The target was ketohydroxyglutarate aldolase from Rhodococcus, possibly a single domain of it.

Target sequence: MIGITVTVDADHLDNIEAVGAALRQRGMRVDQILGTIGIISGAVGDEDRTVLESVPGVQSVETENTIRIPPPDADPQ

Starting antibody Fv, with VH and VL each numbered sequentially: VH: QVQLQQPGAELVKPGASVKLSCKASGYTISTYAMNWVKQRPGQGLEWIGNIWPALGYINYNERFKSKATLTVDTSSSTAYMQLSSLTSDDSAVYYCARGENLDTSMAYWGQGTLVTVSA VL: EIVMTQAAPSVPVTPGESVSISCRSSKSFPEDSANVRLYWFLQRPGQSPQLLIYRASTRYSGVPDRFSGSGSGTAFTLRISRVEAEDVGVYYCLQDLQLPITFGAGTKLELK

Co-folded model of the target and the binder:
Amino acid sequence: MIGITVTVDADHLDNIEAVGAALRQRGMRVDQILGTIGIISGAVGDEDRTVLESVPGVQSVETENTIRIPPPDADPQ
Amino acid sequence: QVQLQQPGAELVKPGASVKLSCKASGYTISTYAMNWVKQRPGQGLEWIGNIWPALGYINYNERFKSKATLTVDTSSSTAYMQLSSLTSDDSAVYYCARGENLDTSMAYWGQGTLVTVSA
Amino acid sequence: EIVMTQAAPSVPVTPGESVSISCRSSKSFPEDSANVRLYWFLQRPGQSPQLLIYRASTRYSGVPDRFSGSGSGTAFTLRISRVEAEDVGVYYCLQDLQLPITFGAGTKLELK
Repeated sequence: MIGITVTVDADHLDNIEAVGAALRQRGMRVDQILGTIGIISGAVGDEDRTVLESVPGVQSVETENTIRIPPPDADPQ
Repeated sequence: QVQLQQPGAELVKPGASVKLSCKASGYTISTYAMNWVKQRPGQGLEWIGNIWPALGYINYNERFKSKATLTVDTSSSTAYMQLSSLTSDDSAVYYCARGENLDTSMAYWGQGTLVTVSA
Repeated sequence: EIVMTQAAPSVPVTPGESVSISCRSSKSFPEDSANVRLYWFLQRPGQSPQLLIYRASTRYSGVPDRFSGSGSGTAFTLRISRVEAEDVGVYYCLQDLQLPITFGAGTKLELK
């Protein structure tokens, strides 16, 4: 499973619990729902990530591995 | 308390359509997904689909995609399922069922509507 | 589509004995307990199904503690200790991990 952060659009903030439940049914492990800032965090299997974007209210799905340290060959010695 | 009220029976002719109702009380119907389940006499359970009213999100089992249409009227607190082009294979009990929270599926069930399709 | 298999269509039991009902899935469930979206239902004669167990092992409110669920991966078990006459009915497993939601074919519990 890969760690992800889902951003919920403004129109669905009042219904973020329903967005979370629908994401869980589509294969997301939901760890936290931060309703005031519109964030749902958790994890998903590689094959299920694309389907999460079909859930109404999902603005974006971002993987936690986007904050990787550059490889050593990218740095000067 | 949460209750889902369904009519007991519907007698319909082949080729017609029927619209089954599920009236919710004890909660706000838009808050949770509503599921529909088919059970032929003496047989097992089949999931037809669900509707997430707050999201306008509807999911159908592929087997029922051209047979069933799910809607919710939030003002009357009633979920509906329309079955089209009825045949004898559609004779069954149809349940509506709702989850309790994010962790449960189908914790609350209606009593079911027996649909009988006969010529 | 995830296929849920209950290999035994019926299980006879003597009142007071314990029984186990098996359910297997065609896809492995996640290892963490929060995502084991496997459920057990009882349908008594003439009644709607009722939820017994969710997340494979958690009893739903009001369910007697003689009902217990266990299992992981692809293999799950419902255990009923000290079976009573009111336990008669058909037991279904259900997965809500992936659409479409699917049920096992059911296992009928019968008193000898």

All structures and outcomes here were computed predictions, and none was measured in a laboratory.

Against the starting design, the VL N35→Y variant tied on predicted affinity. In CDR-L1, the asparagine had rested against target R29. Tyrosine kept that contact, reached target M1 and G27, and hydrogen-bonded to the G27 backbone. These additions brought no evident benefit, and the starting design remained the running best.

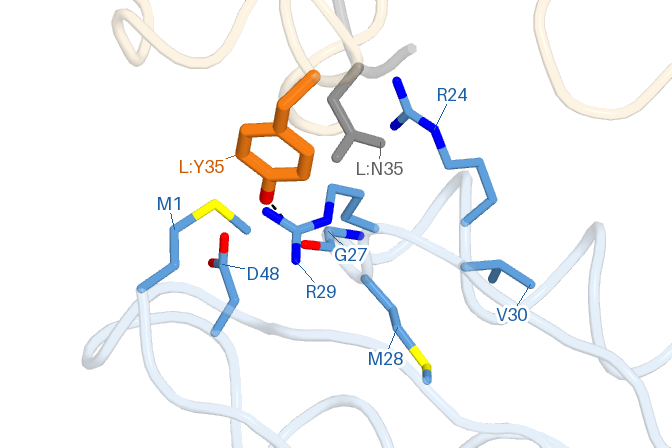
VL N35→Y near target M1, G27 and R29, with the old side chain gray, the new one orange and target residues blue. Here and below, any dashes link polar atoms that lie close in one sampled model; the text counts only contacts that most of the models share.

With VH A54→G, recognition of the target was expected to deteriorate. This CDR-H2 alanine had packed against target N15, whereas glycine offered it a backbone hydrogen bond. Losing the methyl group, or loosening the loop, may have cost more than that bond returned.

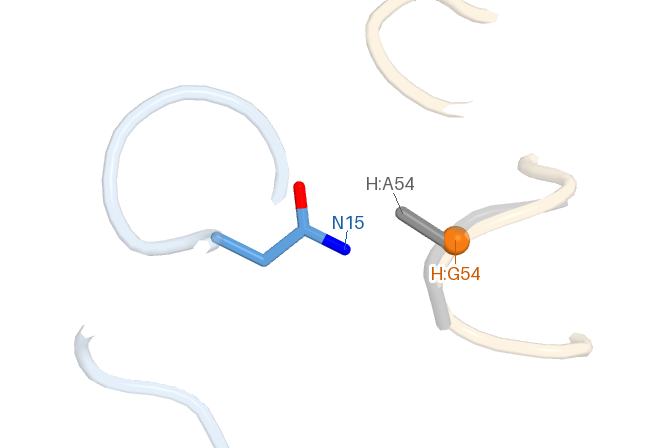
VH A54→G beside target N15.

The model suggested that VH L55→F left affinity far lower than before. The CDR-H2 leucine had sat on a nonpolar patch formed by target A18, V19 and P56. The variant could not be placed reliably on the target, so a poor fit of the larger, rigid ring was only a possible explanation.

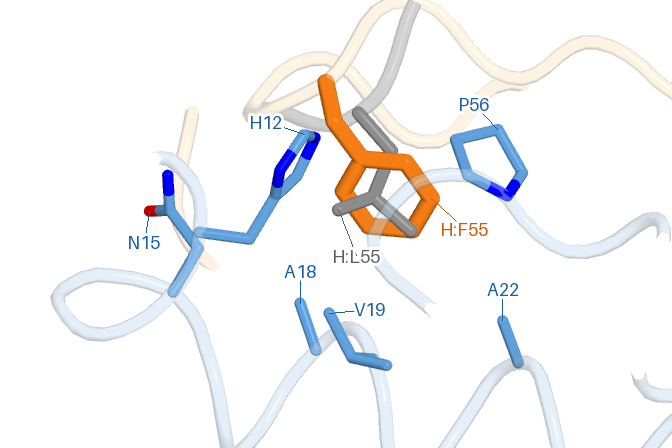
VH L55→F with target A18, V19, A22 and P56.

VL N35→R seemed not to matter for predicted binding. Much like tyrosine, arginine preserved the contact with target R29, touched M1 and hydrogen-bonded to the G27 backbone. Reaching further across this part of the target again appeared to earn little, and asparagine stayed.

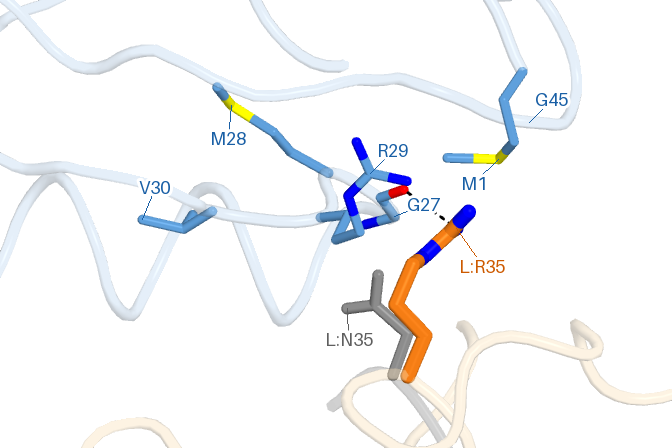
VL N35→R near target M1, G27 and R29.

Against the running best, the design combining VH W52→I and VL R37→Q lost on predicted affinity. The CDR-H2 tryptophan had covered A21, A22 and Q25 on the target helix, while isoleucine only grazed A18. In CDR-L1, glutamine still lay against target R24 and removed a positive charge from beside it. Elsewhere, VH Y57 lost target V55 and VL L99 lost target R26. Uncovering the helix plausibly outweighed any electrostatic relief, although the two effects were not separated.

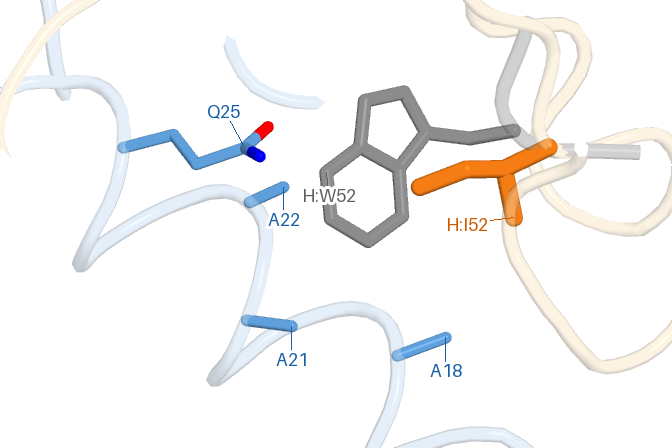
VH W52→I facing target A18, A21, A22 and Q25.

With VH L55→Y and VL L97→Y together, recognition was expected to deteriorate sharply. VH L55 had occupied the nonpolar patch, while VL L97 in CDR-L3 had only brushed target Q25 and G27. No dependable arrangement of the complex emerged. The earlier phenylalanine result cast suspicion on the ring at VH 55, without clearing the VL substitution.

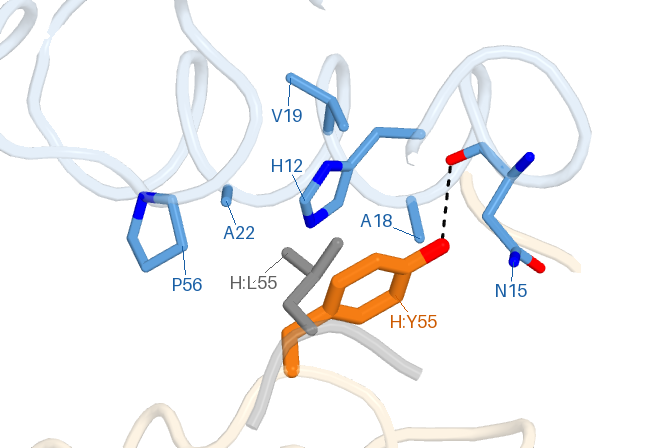
VH L55→Y with target A18, V19, A22 and P56.

The model suggested that VH T31→S left affinity about where it was. Neither side chain at this CDR-H1 position made lasting contact with the target. A salt bridge appeared elsewhere, between VL D96 and target R24, but made no clear difference, and the starting design was still the running best.

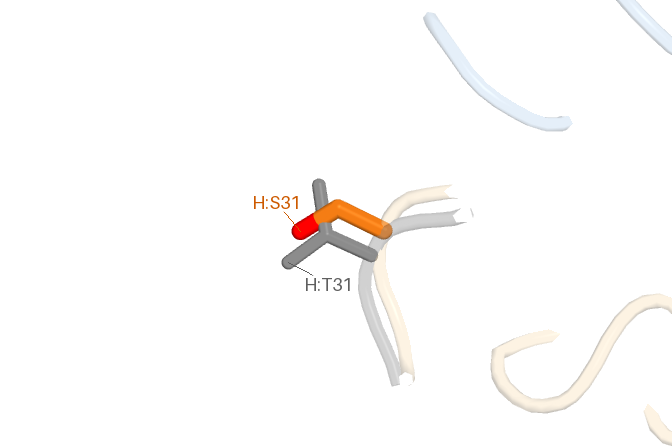
VH T31→S, with no target residue close enough to be drawn.

Pairing VH W52→L with VH Y57→F seemed to hurt predicted binding badly. The tryptophan had spanned target A21, A22 and Q25, and the tyrosine, also in CDR-H2, had lain against target A22, V55 and P56 while hydrogen-bonding to R26. The variant had no reliable placement to inspect. Giving up a broad ring and a hydroxyl together may have removed too much of the loop's support, but neither could be blamed alone.

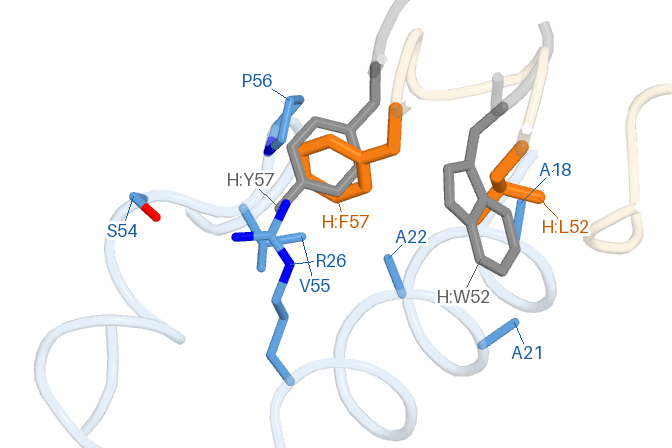
VH W52→L and VH Y57→F with target A21, A22, R26, V55 and P56.

Against the running best, the variant with VH E100→P and VL R37→F won on predicted affinity. The CDR-H3 glutamate had made no steady contact, whereas proline settled against target Q25. Phenylalanine kept the packing on target R24 without arginine's like charge. The backbone hydrogen bond to R24 also passed from VH L102 to VL D96. A stiffer CDR-H3 and reduced repulsion were both plausible causes, and their shares were unknown. Both substitutions were carried forward.

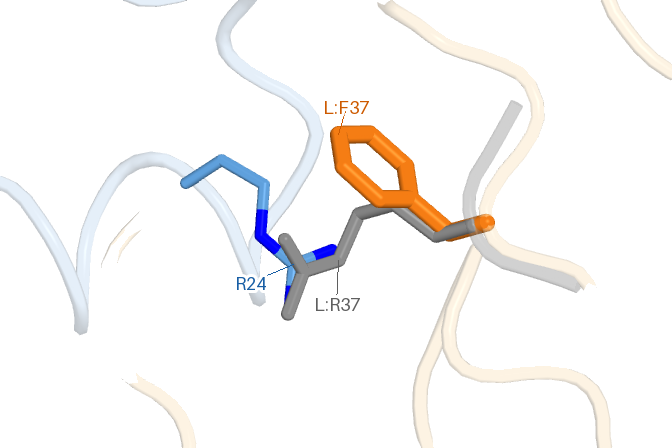
VL R37→F beside target R24.

With VL Q98→K, recognition was expected to improve. The CDR-L3 glutamine had scarcely reached target Q25, but lysine lay against target D48 and formed a salt bridge with it. Neighbouring VL L99 also gained a hydrogen bond between its backbone and that of target Q25. The long, positive side chain probably helped by engaging an acidic residue, and it joined the running best.

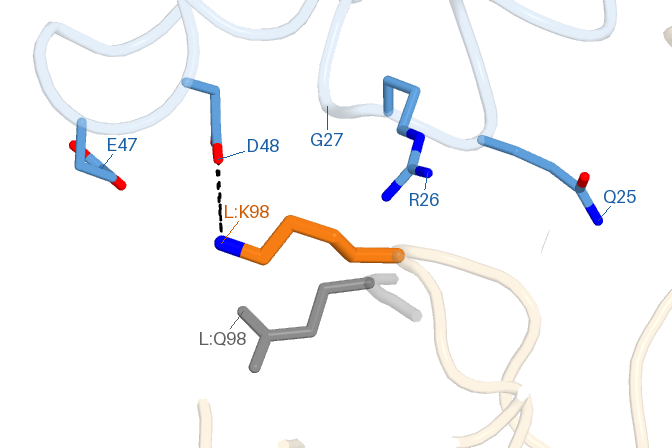
VL Q98→K near target Q25, R26, E47 and D48.

The model suggested that VH L55→F, tried on this updated background, left affinity lower than before. This time the complex could be interpreted: the ring kept leucine's contacts with target A18, V19 and P56 and added H12 and A22. Those contacts did not explain the loss, though leucine's shape may simply have suited the patch better.

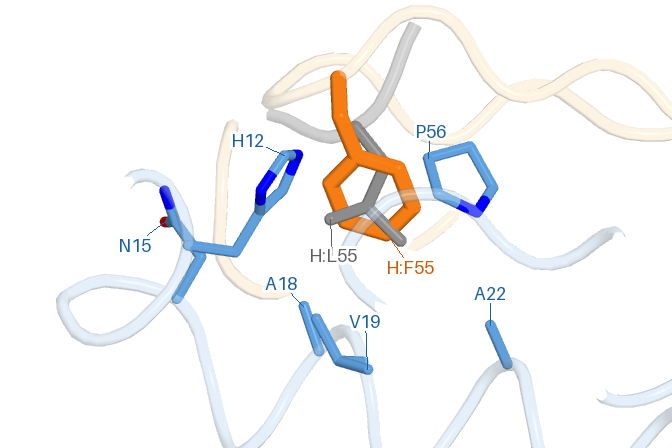
VH L55→F among target H12, A18, V19, A22 and P56.

VH W52→F seemed to help predicted binding. In the running best, tryptophan had contacted target A18, A21 and A22. Phenylalanine kept the last two, and VH L102 gained target G20. Alanines leave a fairly flat helix surface, which a compact ring may have matched better than the bulkier indole or the branched side chains tried earlier. The substitution was carried forward.

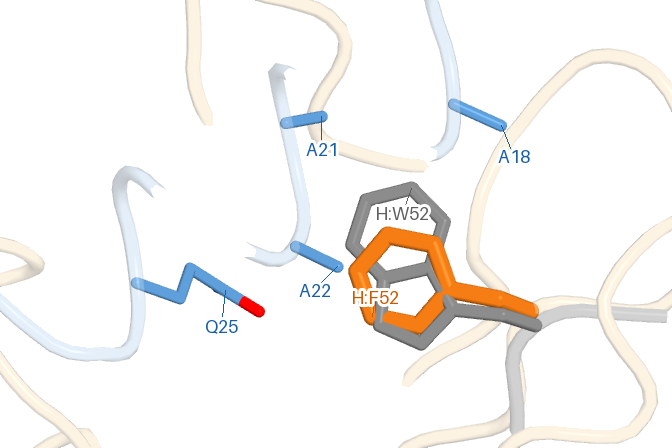
VH W52→F facing target A18, A21, A22 and Q25.

Against the running best, the design with VH L55→P and VH L102→R lost heavily on predicted affinity. The first leucine had covered target A18, V19 and P56, and the second, in CDR-H3, target G20, A21 and I33. The antibody shifted, leaving proline against target M1 and arginine just within reach of Q25. VH F52 lost target A22, and VH Y57 lost target V55 and its hydrogen bond to R26. Removing both hydrophobic supports at once probably unseated the interface.

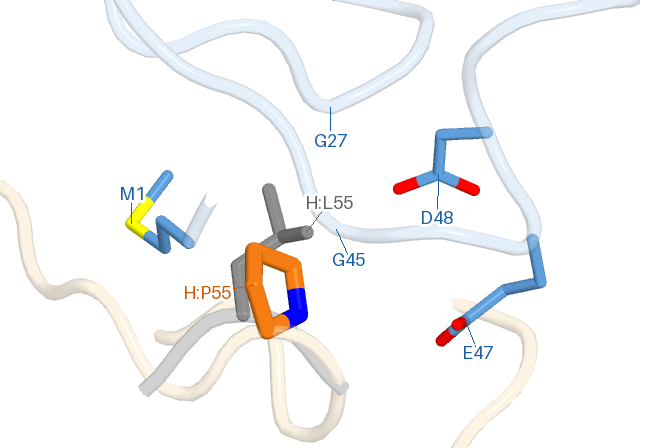
VH L55→P, with the old binder laid onto the new pose, near target M1, G27, G45, E47 and D48.

When VL N35→Y was repeated on the running best, recognition was expected to deteriorate. Tyrosine retained target R29, added M1 and hydrogen-bonded to the backbones of R29 and A43. However, VL K98 lost its salt bridge with target D48 and its contact with R26, and VL D96 no longer packed against target Q25. A once neutral substitution may have become costly because it disturbed a salt bridge that the starting design lacked.

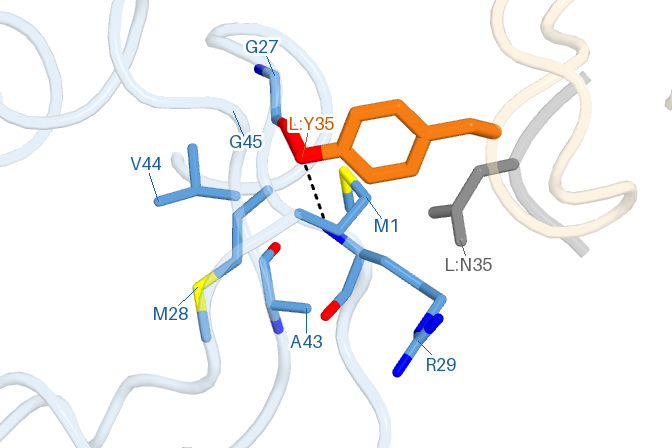
VL N35→Y, with the old binder laid onto the new pose, near target M1, R29 and A43.

The model suggested that VL L97→W left affinity essentially unchanged. Leucine had skimmed target R24, Q25 and G27, while tryptophan packed against G27 and made a backbone-to-backbone hydrogen bond with it. VL K98 exchanged target R26 for G27, and the VH N101 backbone bonded to target R24. The rearrangement offered no clear advantage, so leucine stayed.

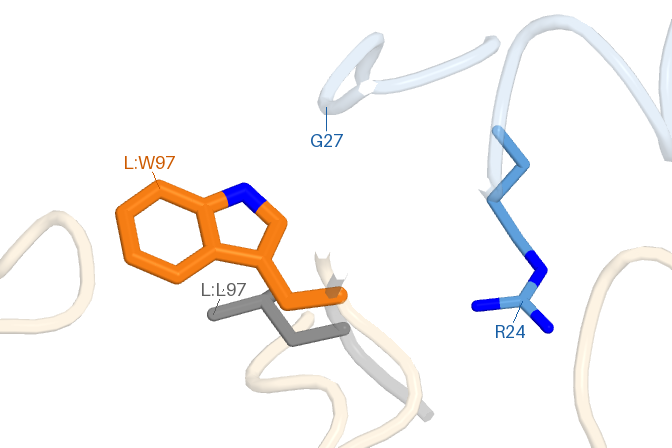
VL L97→W beside target R24 and G27.

VL K98→S seemed to hurt predicted binding. Lysine had lain along target R26 and paired with D48, whereas the short, neutral serine made only glancing contact with target Q25. Together with the earlier gain over glutamine, this supported the inference that reach and positive charge mattered here.

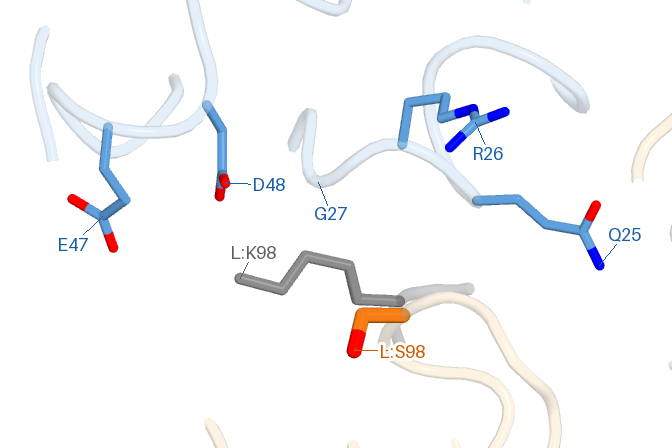
VL K98→S near target Q25, R26 and D48.

Against the running best, the variant with VH L102→F and VL D96→E lost on predicted affinity. Phenylalanine kept target G20 and I33 but traded A21 for V30. In CDR-L3, glutamate preserved the salt bridge with target R24, yet gave up aspartate's backbone hydrogen bond to it and both the hydrogen bond and packing with Q25. VL L99 also lost its backbone bond to target Q25. The longer acid may have upset a closely spaced polar network, although the ring could have contributed too.

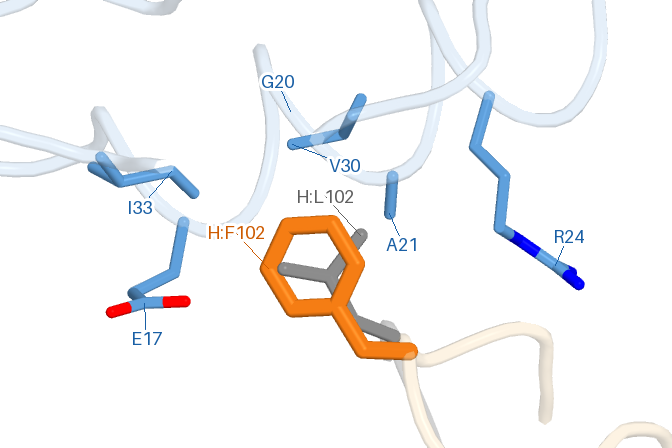
VH L102→F among target G20, A21, V30 and I33.

The best design overall carried VH W52→F, VH E100→P, VL R37→F and VL Q98→K. It was predicted to be far better than the start, and its interface was modelled with confidence.

Final sequence: VH: QVQLQQPGAELVKPGASVKLSCKASGYTISTYAMNWVKQRPGQGLEWIGNIFPALGYINYNERFKSKATLTVDTSSSTAYMQLSSLTSDDSAVYYCARGPNLDTSMAYWGQGTLVTVSA VL: EIVMTQAAPSVPVTPGESVSISCRSSKSFPEDSANVFLYWFLQRPGQSPQLLIYRASTRYSGVPDRFSGSGSGTAFTLRISRVEAEDVGVYYCLQDLKLPITFGAGTKLELK

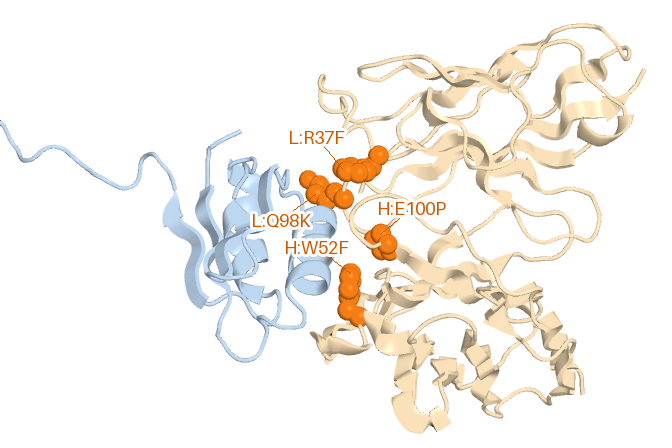
The whole final complex, with the target pale blue, the binder pale orange and the side chains that differ from the start as orange spheres.

On this target, the predictions favored closely fitting nonpolar side chains along the helix from A18 to R26. That meant an aromatic ring at VH 52, preferably phenylalanine, over target A21 and A22, and leucine at VH 55 against target A18, V19 and P56. Alanine was preferred to glycine at VH 54, beside target N15. The best design also retained VH Y57, hydrogen-bonded to target R26, and VH L102, against target G20, A21 and I33, although these were only varied in paired substitutions.

Around target R24 and Q25, the predictions favored proline at VH 100 together with an uncharged ring at VL 37, and probably the short acid at VL 96. VH N50 and VL L99 also bonded to Q25 but were never varied. Lysine at VL 98, facing target D48, had the clearest support of any charged residue. The predictions argued against rings at VH 55, and against the pairs that removed the ring at VH 52 or both leucines at VH 55 and 102. Larger side chains at VL 35 and VL 97 added contacts without predicted benefit, and tyrosine at VL 35 was best avoided once the salt bridge to target D48 was in place.